Scientist: How does a nanobody hold on to a surface where greasy side chains lie among charged ones, and where backbone groups need hydrogen-bond partners? That is the problem at this site on UPF0102 protein SAMN02910384_00277 from Pseudobutyrivibrio.

The target is: MNNRKQGNDFEGLAADYLKRQGYDIIQQNFYCKMGEIDIVAKDESFLVFVEVKYRRTKSKGSAVEAVNFNKMRKICRCADVWLMQHKSPSDVSVRFDVVAIEEGHLSHFKNAFEYIPIC

The starting nanobody is: QVQLVESGGGLVQAGGSLRLSCAASGFTSGLIYMAWYRQAPGKQRELVAAISTFGVTNYADFVKGRFTISRGNAKNTVYLQMNSLSVEDTAVYYCATLKFPSGTKLTQYWGQGTQVTVSS

Modelled complex:
Amino acid sequence: MNNRKQGNDFEGLAADYLKRQGYDIIQQNFYCKMGEIDIVAKDESFLVFVEVKYRRTKSKGSAVEAVNFNKMRKICRCADVWLMQHKSPSDVSVRFDVVAIEEGHLSHFKNAFEYIPIC
Amino acid sequence: QVQLVESGGGLVQAGGSLRLSCAASGFTSGLIYMAWYRQAPGKQRELVAAISTFGVTNYADFVKGRFTISRGNAKNTVYLQMNSLSVEDTAVYYCATLKFPSGTKLTQYWGQGTQVTVSS
Repeated sequence: MNNRKQGNDFEGLAADYLKRQGYDIIQQNFYCKMGEIDIVAKDESFLVFVEVKYRRTKSKGSAVEAVNFNKMRKICRCADVWLMQHKSPSDVSVRFDVVAIEEGHLSHFKNAFEYIPIC
Repeated sequence: QVQLVESGGGLVQAGGSLRLSCAASGFTSGLIYMAWYRQAPGKQRELVAAISTFGVTNYADFVKGRFTISRGNAKNTVYLQMNSLSVEDTAVYYCATLKFPSGTKLTQYWGQGTQVTVSS
């Protein structure tokens, strides 16, 4: 099984799920120096940055990634760059979501973490 | 509220240089980036350059390497070094910031502007 192809399939599944939930998909796979954002979407008045996680194993070790503070910080820094490069209007609300996919089961965690500023 | 104060504008000969400064004060936690915009007579306000809090920069195409945005040693201060100026660079230059405050709502703040006039 090709890991690269399987990962792309799961990001596509997440995007399709979000479309069915009424989200507008703005961009997939935004890369920057700090990392990447898997999906940028709009849900009503929210600009949503989405992390897609695929679990190959059911060990407890894989579950820790949802609360990894360093990953959350990297996502926020990459969101900063996205916001700087795209004309996001002021007064838009922003949300960080996680879509977890495990053997065909999709879980969508809205507002999975809050923005982490650079102090 | 965030307050932005620009300085460094003025009159300069074509081919010359100016350095603009902008300092942010007030409740500055959660700034995403600081930017320079400009507005020439009869034109819409346009982005010139932006810099994130960790040093990533973005430039408008018309800059063509002539301007450099940088962060100062002082907290929440940015500079715009403008070289090889032409009459087409004549405009009011505004400092702006996008803030991600407590909560989820993005807010944009503007300075009062500083005039740059390039004489031929």

Colleague: Every structure here, and every gain, loss or tie, is a computed estimate rather than a measurement. Numbering runs sequentially along each chain, with no antibody scheme. The binder's CDR1 and CDR2 meet a target helix bearing Asp80, Val81 and Met84, while CDR3 runs beside the strand containing Val92 and Val94.

Scientist: What does T53D do in the binder's CDR2?

Colleague: Thr53 rests against the target's Ile118. The variant scores far below the start, and the binder can no longer be placed reliably. A carboxylate is probably costly to strip of water beside that hydrocarbon side chain.

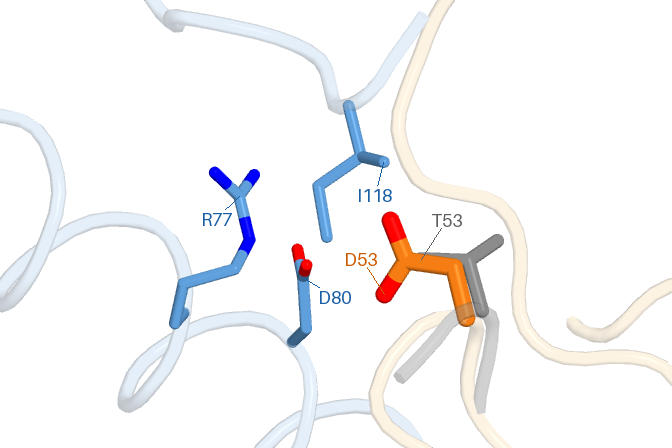
T53D laid onto the earlier pose, with the old side chain gray, the new one orange, and target residues Arg77, Asp80 and Ile118 blue. Here and below, any dashes link polar atoms that lie close in one sampled model; the text goes by what most predictions agree on, which may be fewer bonds.

Scientist: And I32Y, in CDR1?

Colleague: Ile32 lies against Asp80 on the target helix. Tyrosine is expected to hurt badly. No dependable complex emerges, perhaps because the ring needs more room than the helix leaves.

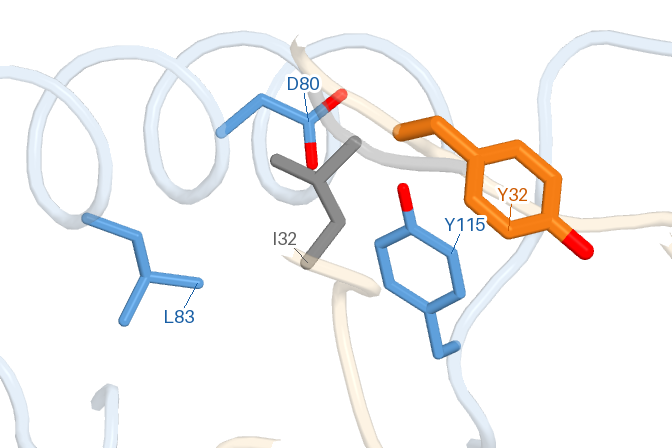
I32Y laid onto the earlier pose, with target Asp80, Leu83 and Tyr115.

Scientist: What about T104D in CDR3?

Colleague: Thr104 hydrogen-bonds to the target's Val94, backbone to backbone. The variant is predicted to bind much more weakly, and its placement is uncertain. Aspartate has the same backbone groups, but it favors an extended strand less than threonine does, which may undermine the pairing.

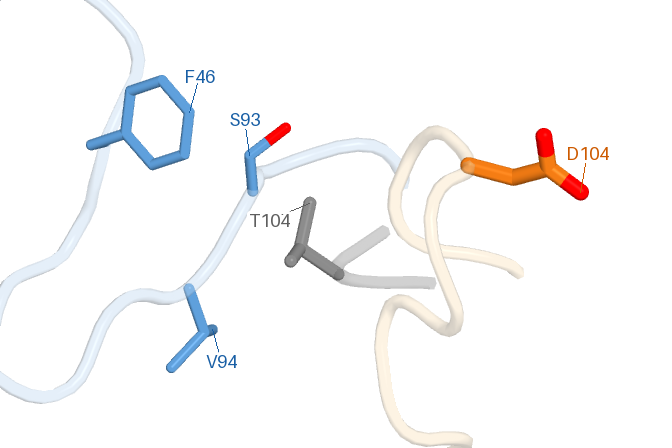
T104D superimposed on the earlier pose, with target Phe46, Ser93 and Val94.

Scientist: How does F100R fare in the same loop?

Colleague: Phe100 presses against the target's Val94 and Tyr115. The modelled interface deteriorates sharply, leaving no trustworthy arrangement. Charged arginine is presumably a poor substitute for an aromatic ring on this hydrophobic patch.

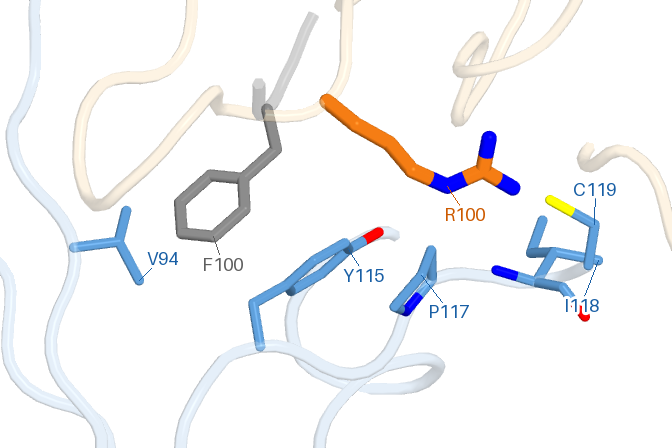
F100R with target Val94, Tyr115, Pro117, Ile118 and Cys119.

Scientist: What happens with A50G?

Colleague: Ala50, in CDR2, touches the target's Met84. Glycine scores far below alanine, with no settled binding mode. Losing the methyl group could both remove a nonpolar contact and loosen the binder's backbone.

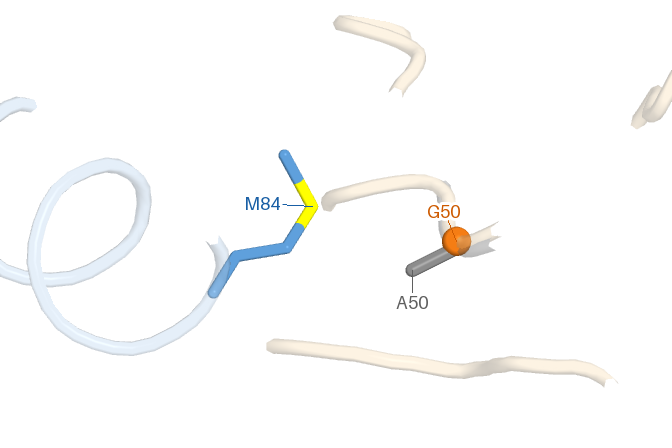
A50G laid onto the earlier pose, with target Met84.

Scientist: And G30N?

Colleague: Gly30, in CDR1, only grazes the target's Pro117. The mutation is expected to hurt greatly, and the docking becomes uncertain. So slight a contact hardly explains that; the loop may need a backbone shape that glycine adopts more easily.

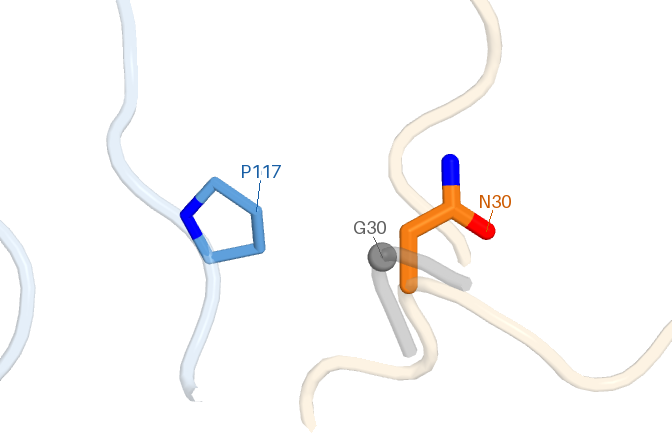
G30N with target Pro117.

Scientist: What does K105N do?

Colleague: Lys105, in CDR3, lies against the target's Asp91. The variant is predicted to bind far more weakly, so the start remains the best design so far. There is no reliable complex to inspect, but lysine's reach or positive charge may suit this acidic neighbor.

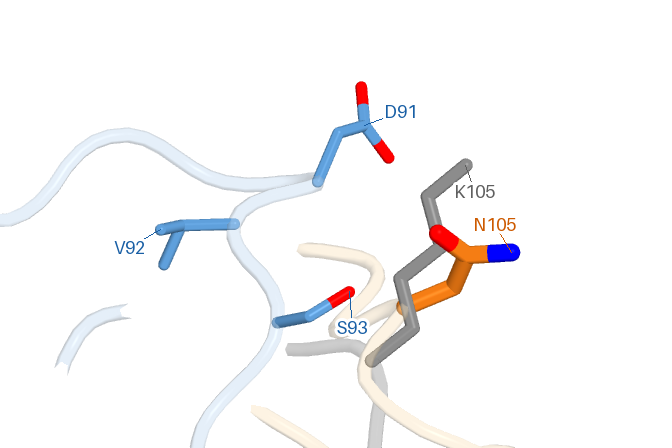
K105N superimposed on the earlier pose, with target Asp91, Val92 and Ser93.

Scientist: How about L31I?

Colleague: Leu31, in CDR1, has no consistent contact with the target. The variant scores above the start and becomes the best design so far, so L31I is carried forward. Ile31 makes no lasting contact either, and the contacts leave the gain unexplained.

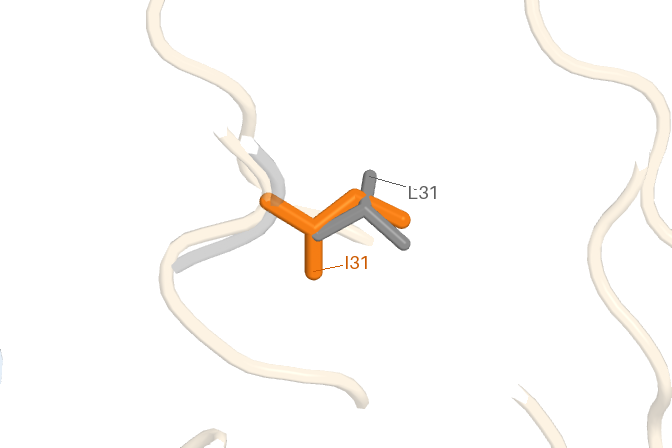
L31I, with no target residue close enough to be drawn.

Scientist: On that background, what does V56T do?

Colleague: Val56, in CDR2, sits against the target's Val81 and Met84. The modelled interface deteriorates severely, and the binder's position is unresolved. Threonine has nearly valine's shape, so the likely trouble is a hydroxyl replacing a methyl on a nonpolar surface.

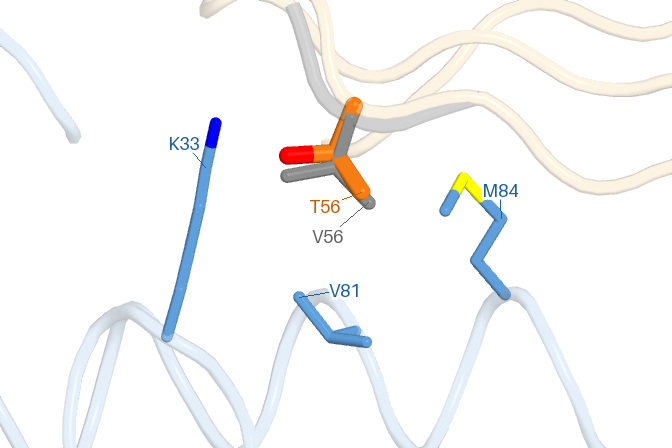
V56T with target Lys33, Val81 and Met84.

Scientist: And L106D in CDR3?

Colleague: Leu106 nestles against the target's Leu83 and Val94, and its backbone pairs with that of Val92. Aspartate scores far below it and yields no credible placement. Burying a charge here would probably spoil both the hydrophobic packing and the strand pairing.

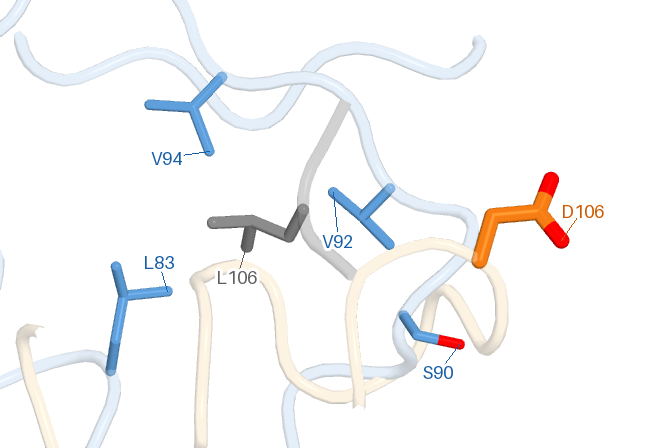
L106D laid onto the earlier pose, with target Leu83, Ser90, Val92 and Val94.

Scientist: What about V56P?

Colleague: Val56 still spans the target's Val81 and Met84. This variant is predicted to bind more weakly than the best design so far. Proline keeps the Val81 contact but loses Met84, and the binder shifts. Being nonpolar may make it less damaging than threonine, though its ring seems unable to cover the same surface as valine.

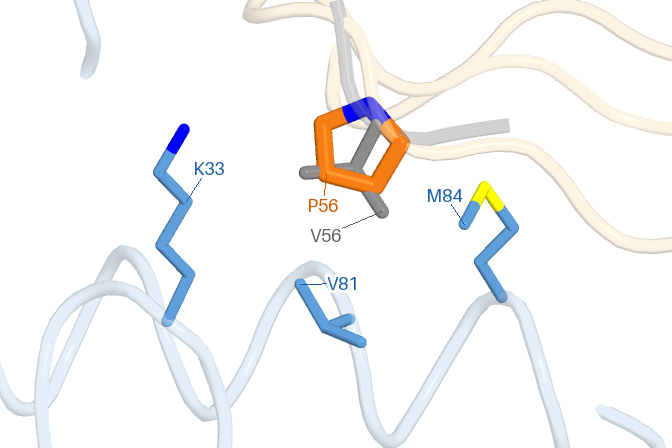
V56P with target Lys33, Val81 and Met84.

Scientist: How does T107E come out?

Colleague: Thr107, in CDR3, just brushes the target's Ser90. The variant scores about level with the best design so far and is not kept. Glutamate finds no steady partner, and probably stays in water.

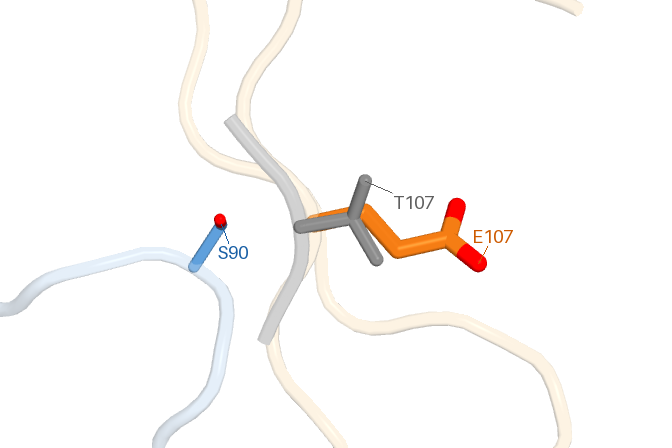
T107E with target Ser90.

Scientist: And K105S?

Colleague: Lys105 again starts against the target's Asp91. Serine is expected to hurt a great deal, with no well-defined complex. Like asparagine, it is shorter and neutral, so the two variants cannot tell us whether length or charge matters more.

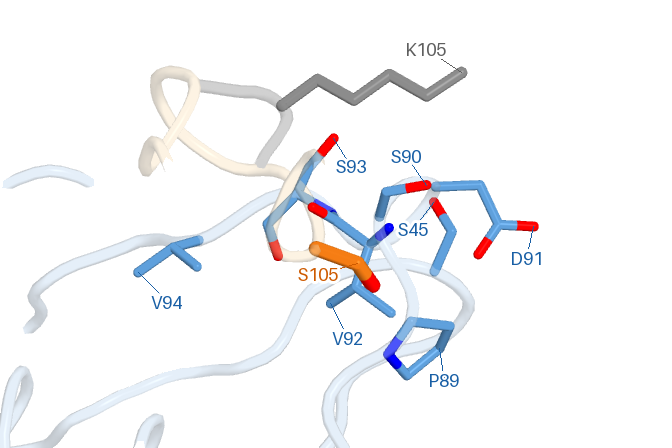
K105S laid onto the earlier pose, with target residues including Ser90, Asp91, Val92 and Ser93.

Scientist: What does T53I do?

Colleague: Thr53 contacts the target's Ile118. Isoleucine scores far below it, and no orientation is convincing. Since a charged replacement and a greasy one both fare poorly, the position may need threonine's particular combination of small size and a neutral hydroxyl.

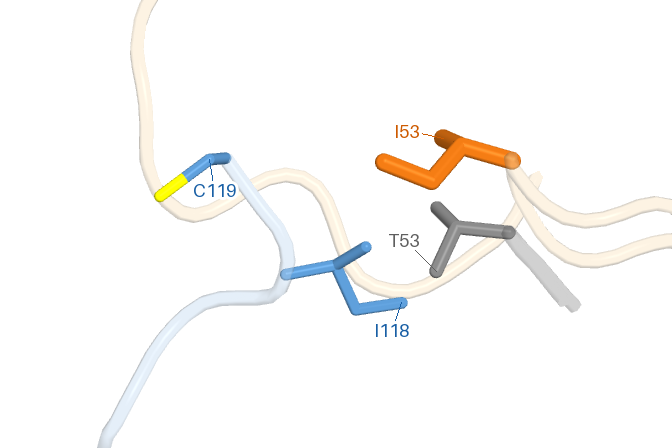
T53I with target Ile118 and Cys119.

Scientist: What about Q108A in CDR3?

Colleague: Gln108 makes only glancing contact with the target's Ser90. The modelled interface improves, and Q108A joins L31I in the best design so far. Ala108 fits against the target's Pro89 and Ser90, and its backbone hydrogen-bonds to Asp91. Elsewhere, the binder's Tyr33 gains contact with Pro89 and a hydrogen bond to the backbone of target Lys87, while binder Tyr37 meets target Ser88. A smaller side chain plausibly lets this whole target loop settle closer.

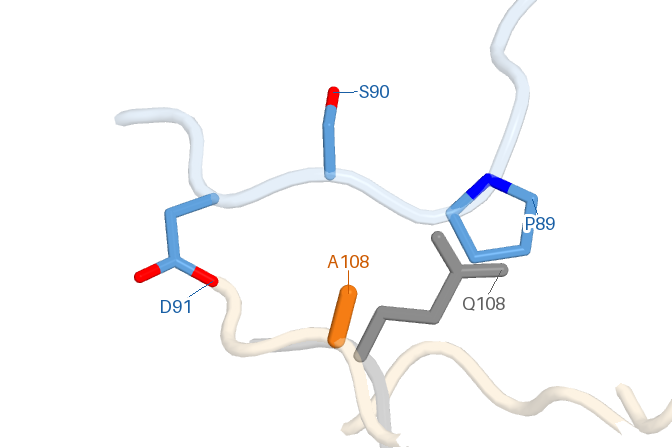
Q108A with target Pro89, Ser90 and Asp91.

Scientist: And G103A?

Colleague: Gly103, in CDR3, has no persistent target contact. The variant is predicted to bind about as tightly as the best design so far, and glycine stays. Alanine reaches the target's Glu114, but a methyl beside an acidic residue apparently adds little.

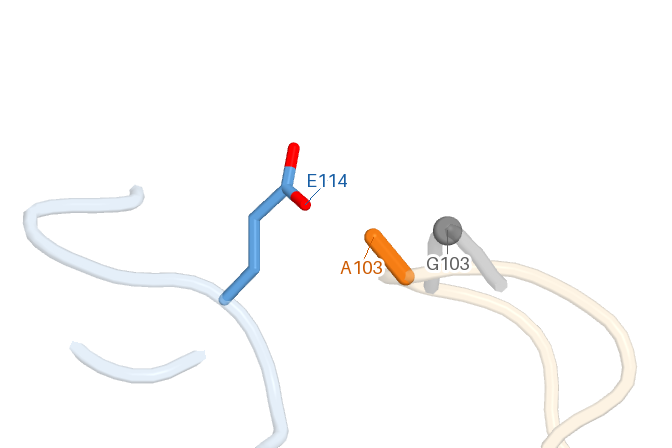
G103A with target Glu114.

Scientist: What happens with I32V, S52T and T107K together?

Colleague: Beforehand, the binder's Ile32 contacts target Asp80 and Leu83, its Ser52 in CDR2 skims Met84, and its Thr107 scarcely reaches Asp91. The variant is predicted to bind much more tightly, and all three mutations are carried forward. Val32 keeps the same partners, Thr52 lies against target Asp80, Val81 and Met84, and Lys107 rests on Asp91 and forms a salt bridge with it. The binder's Asn58 also picks up Met84, while its Tyr37 loses Ser88. Threonine's added methyl may fill space over the helix, and lysine supplies a complementary charge, but no variant separates the three contributions.

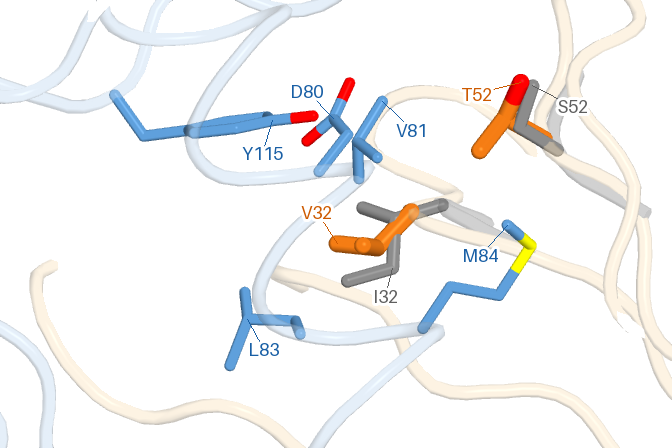
I32V and S52T with target Asp80, Val81, Leu83, Met84 and Tyr115.

Scientist: From there, what does A108G do?

Colleague: Ala108 touches the target's Pro89 and Ser90 and hydrogen-bonds through its backbone to Asp91. Glycine is expected to make little difference, and alanine is retained. Gly108 has only faint contact with those residues, but the binder's Leu98 now meets Pro89, which may compensate.

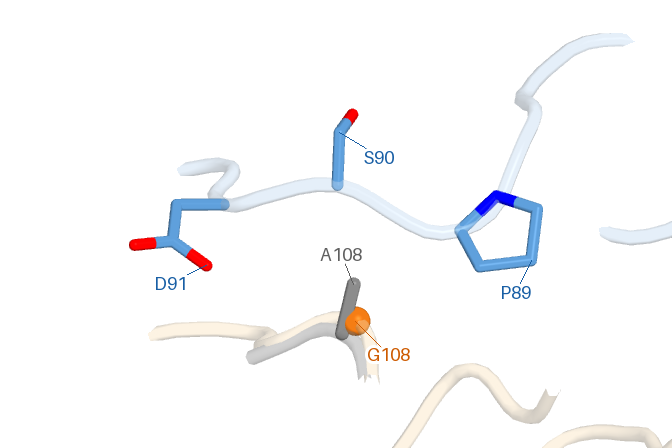
A108G with target Pro89, Ser90 and Asp91.

Scientist: And N58L?

Colleague: Asn58, in CDR2, leans on the target's Met84. The variant scores about the same as the best design so far and is not adopted. Leucine touches Met84 too, suggesting that this contact tolerates either a polar or a nonpolar side chain of similar size.

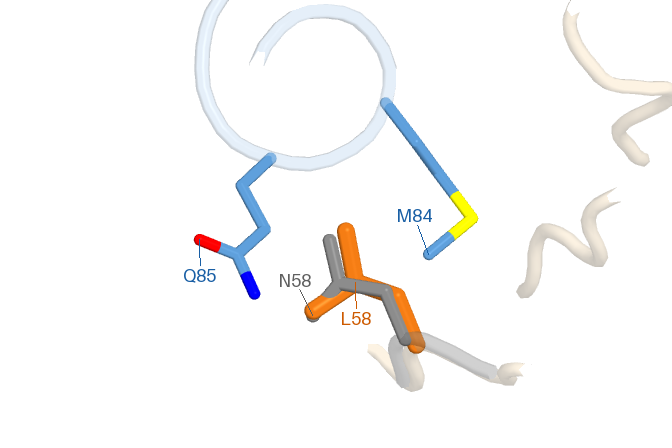
N58L with target Met84 and Gln85.

Scientist: Which design ranks highest overall?

Colleague: The one carrying L31I, I32V, S52T, T107K and Q108A. It scores far above the start, and its interface is predicted with confidence.

Its sequence is: QVQLVESGGGLVQAGGSLRLSCAASGFTSGIVYMAWYRQAPGKQRELVAAITTFGVTNYADFVKGRFTISRGNAKNTVYLQMNSLSVEDTAVYYCATLKFPSGTKLKAYWGQGTQVTVSS

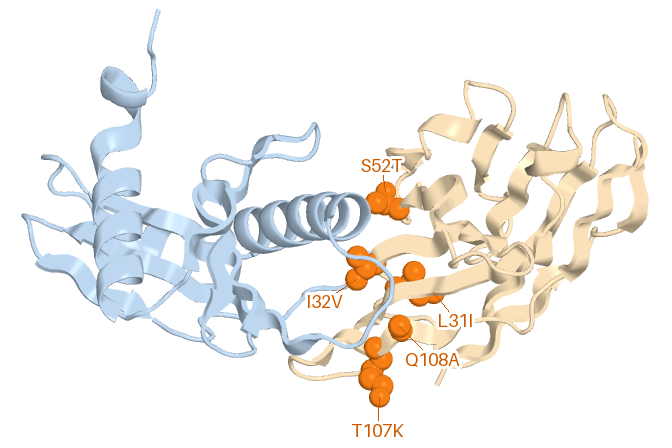
The whole final complex, with the target pale blue, the binder pale orange and the side chains that differ from the start as orange spheres.

Scientist: So what does this target want from a binder?

Colleague: The predictions favor snug, largely nonpolar cover for its helix. The binder's Tyr33, Ala50, Thr52 and Val56 gather around target Met84, its Val32 meets Asp80 and Leu83, and its Phe54 reaches from the helix to Met34 and Ile118. Along the target strand, they favor backbone pairing by the binder's Thr104 and Leu106, with hydrophobic Phe100 and Leu106 against target Val94. At the target loop, they favor a small residue at binder position 108, alanine or glycine, beside Pro89. The binder's Lys107 complements target Asp91, though its support, like that for Val32 and Thr52, comes from a combined variant. Away from direct contact, isoleucine is preferred to leucine at binder position 31.

On the binder, the predictions argue against aspartate at 104 or 106, arginine at 100, a bulky ring at 32, glycine at 50, and threonine or proline at 56. They also favor leaving Gly30, Thr53 and Lys105 alone, however modest their contacts look. Extra hydrophobicity is not enough in itself, being neutral at 58 and costly at 53: the favored side chains match both the polarity of the surface they face and the space it leaves.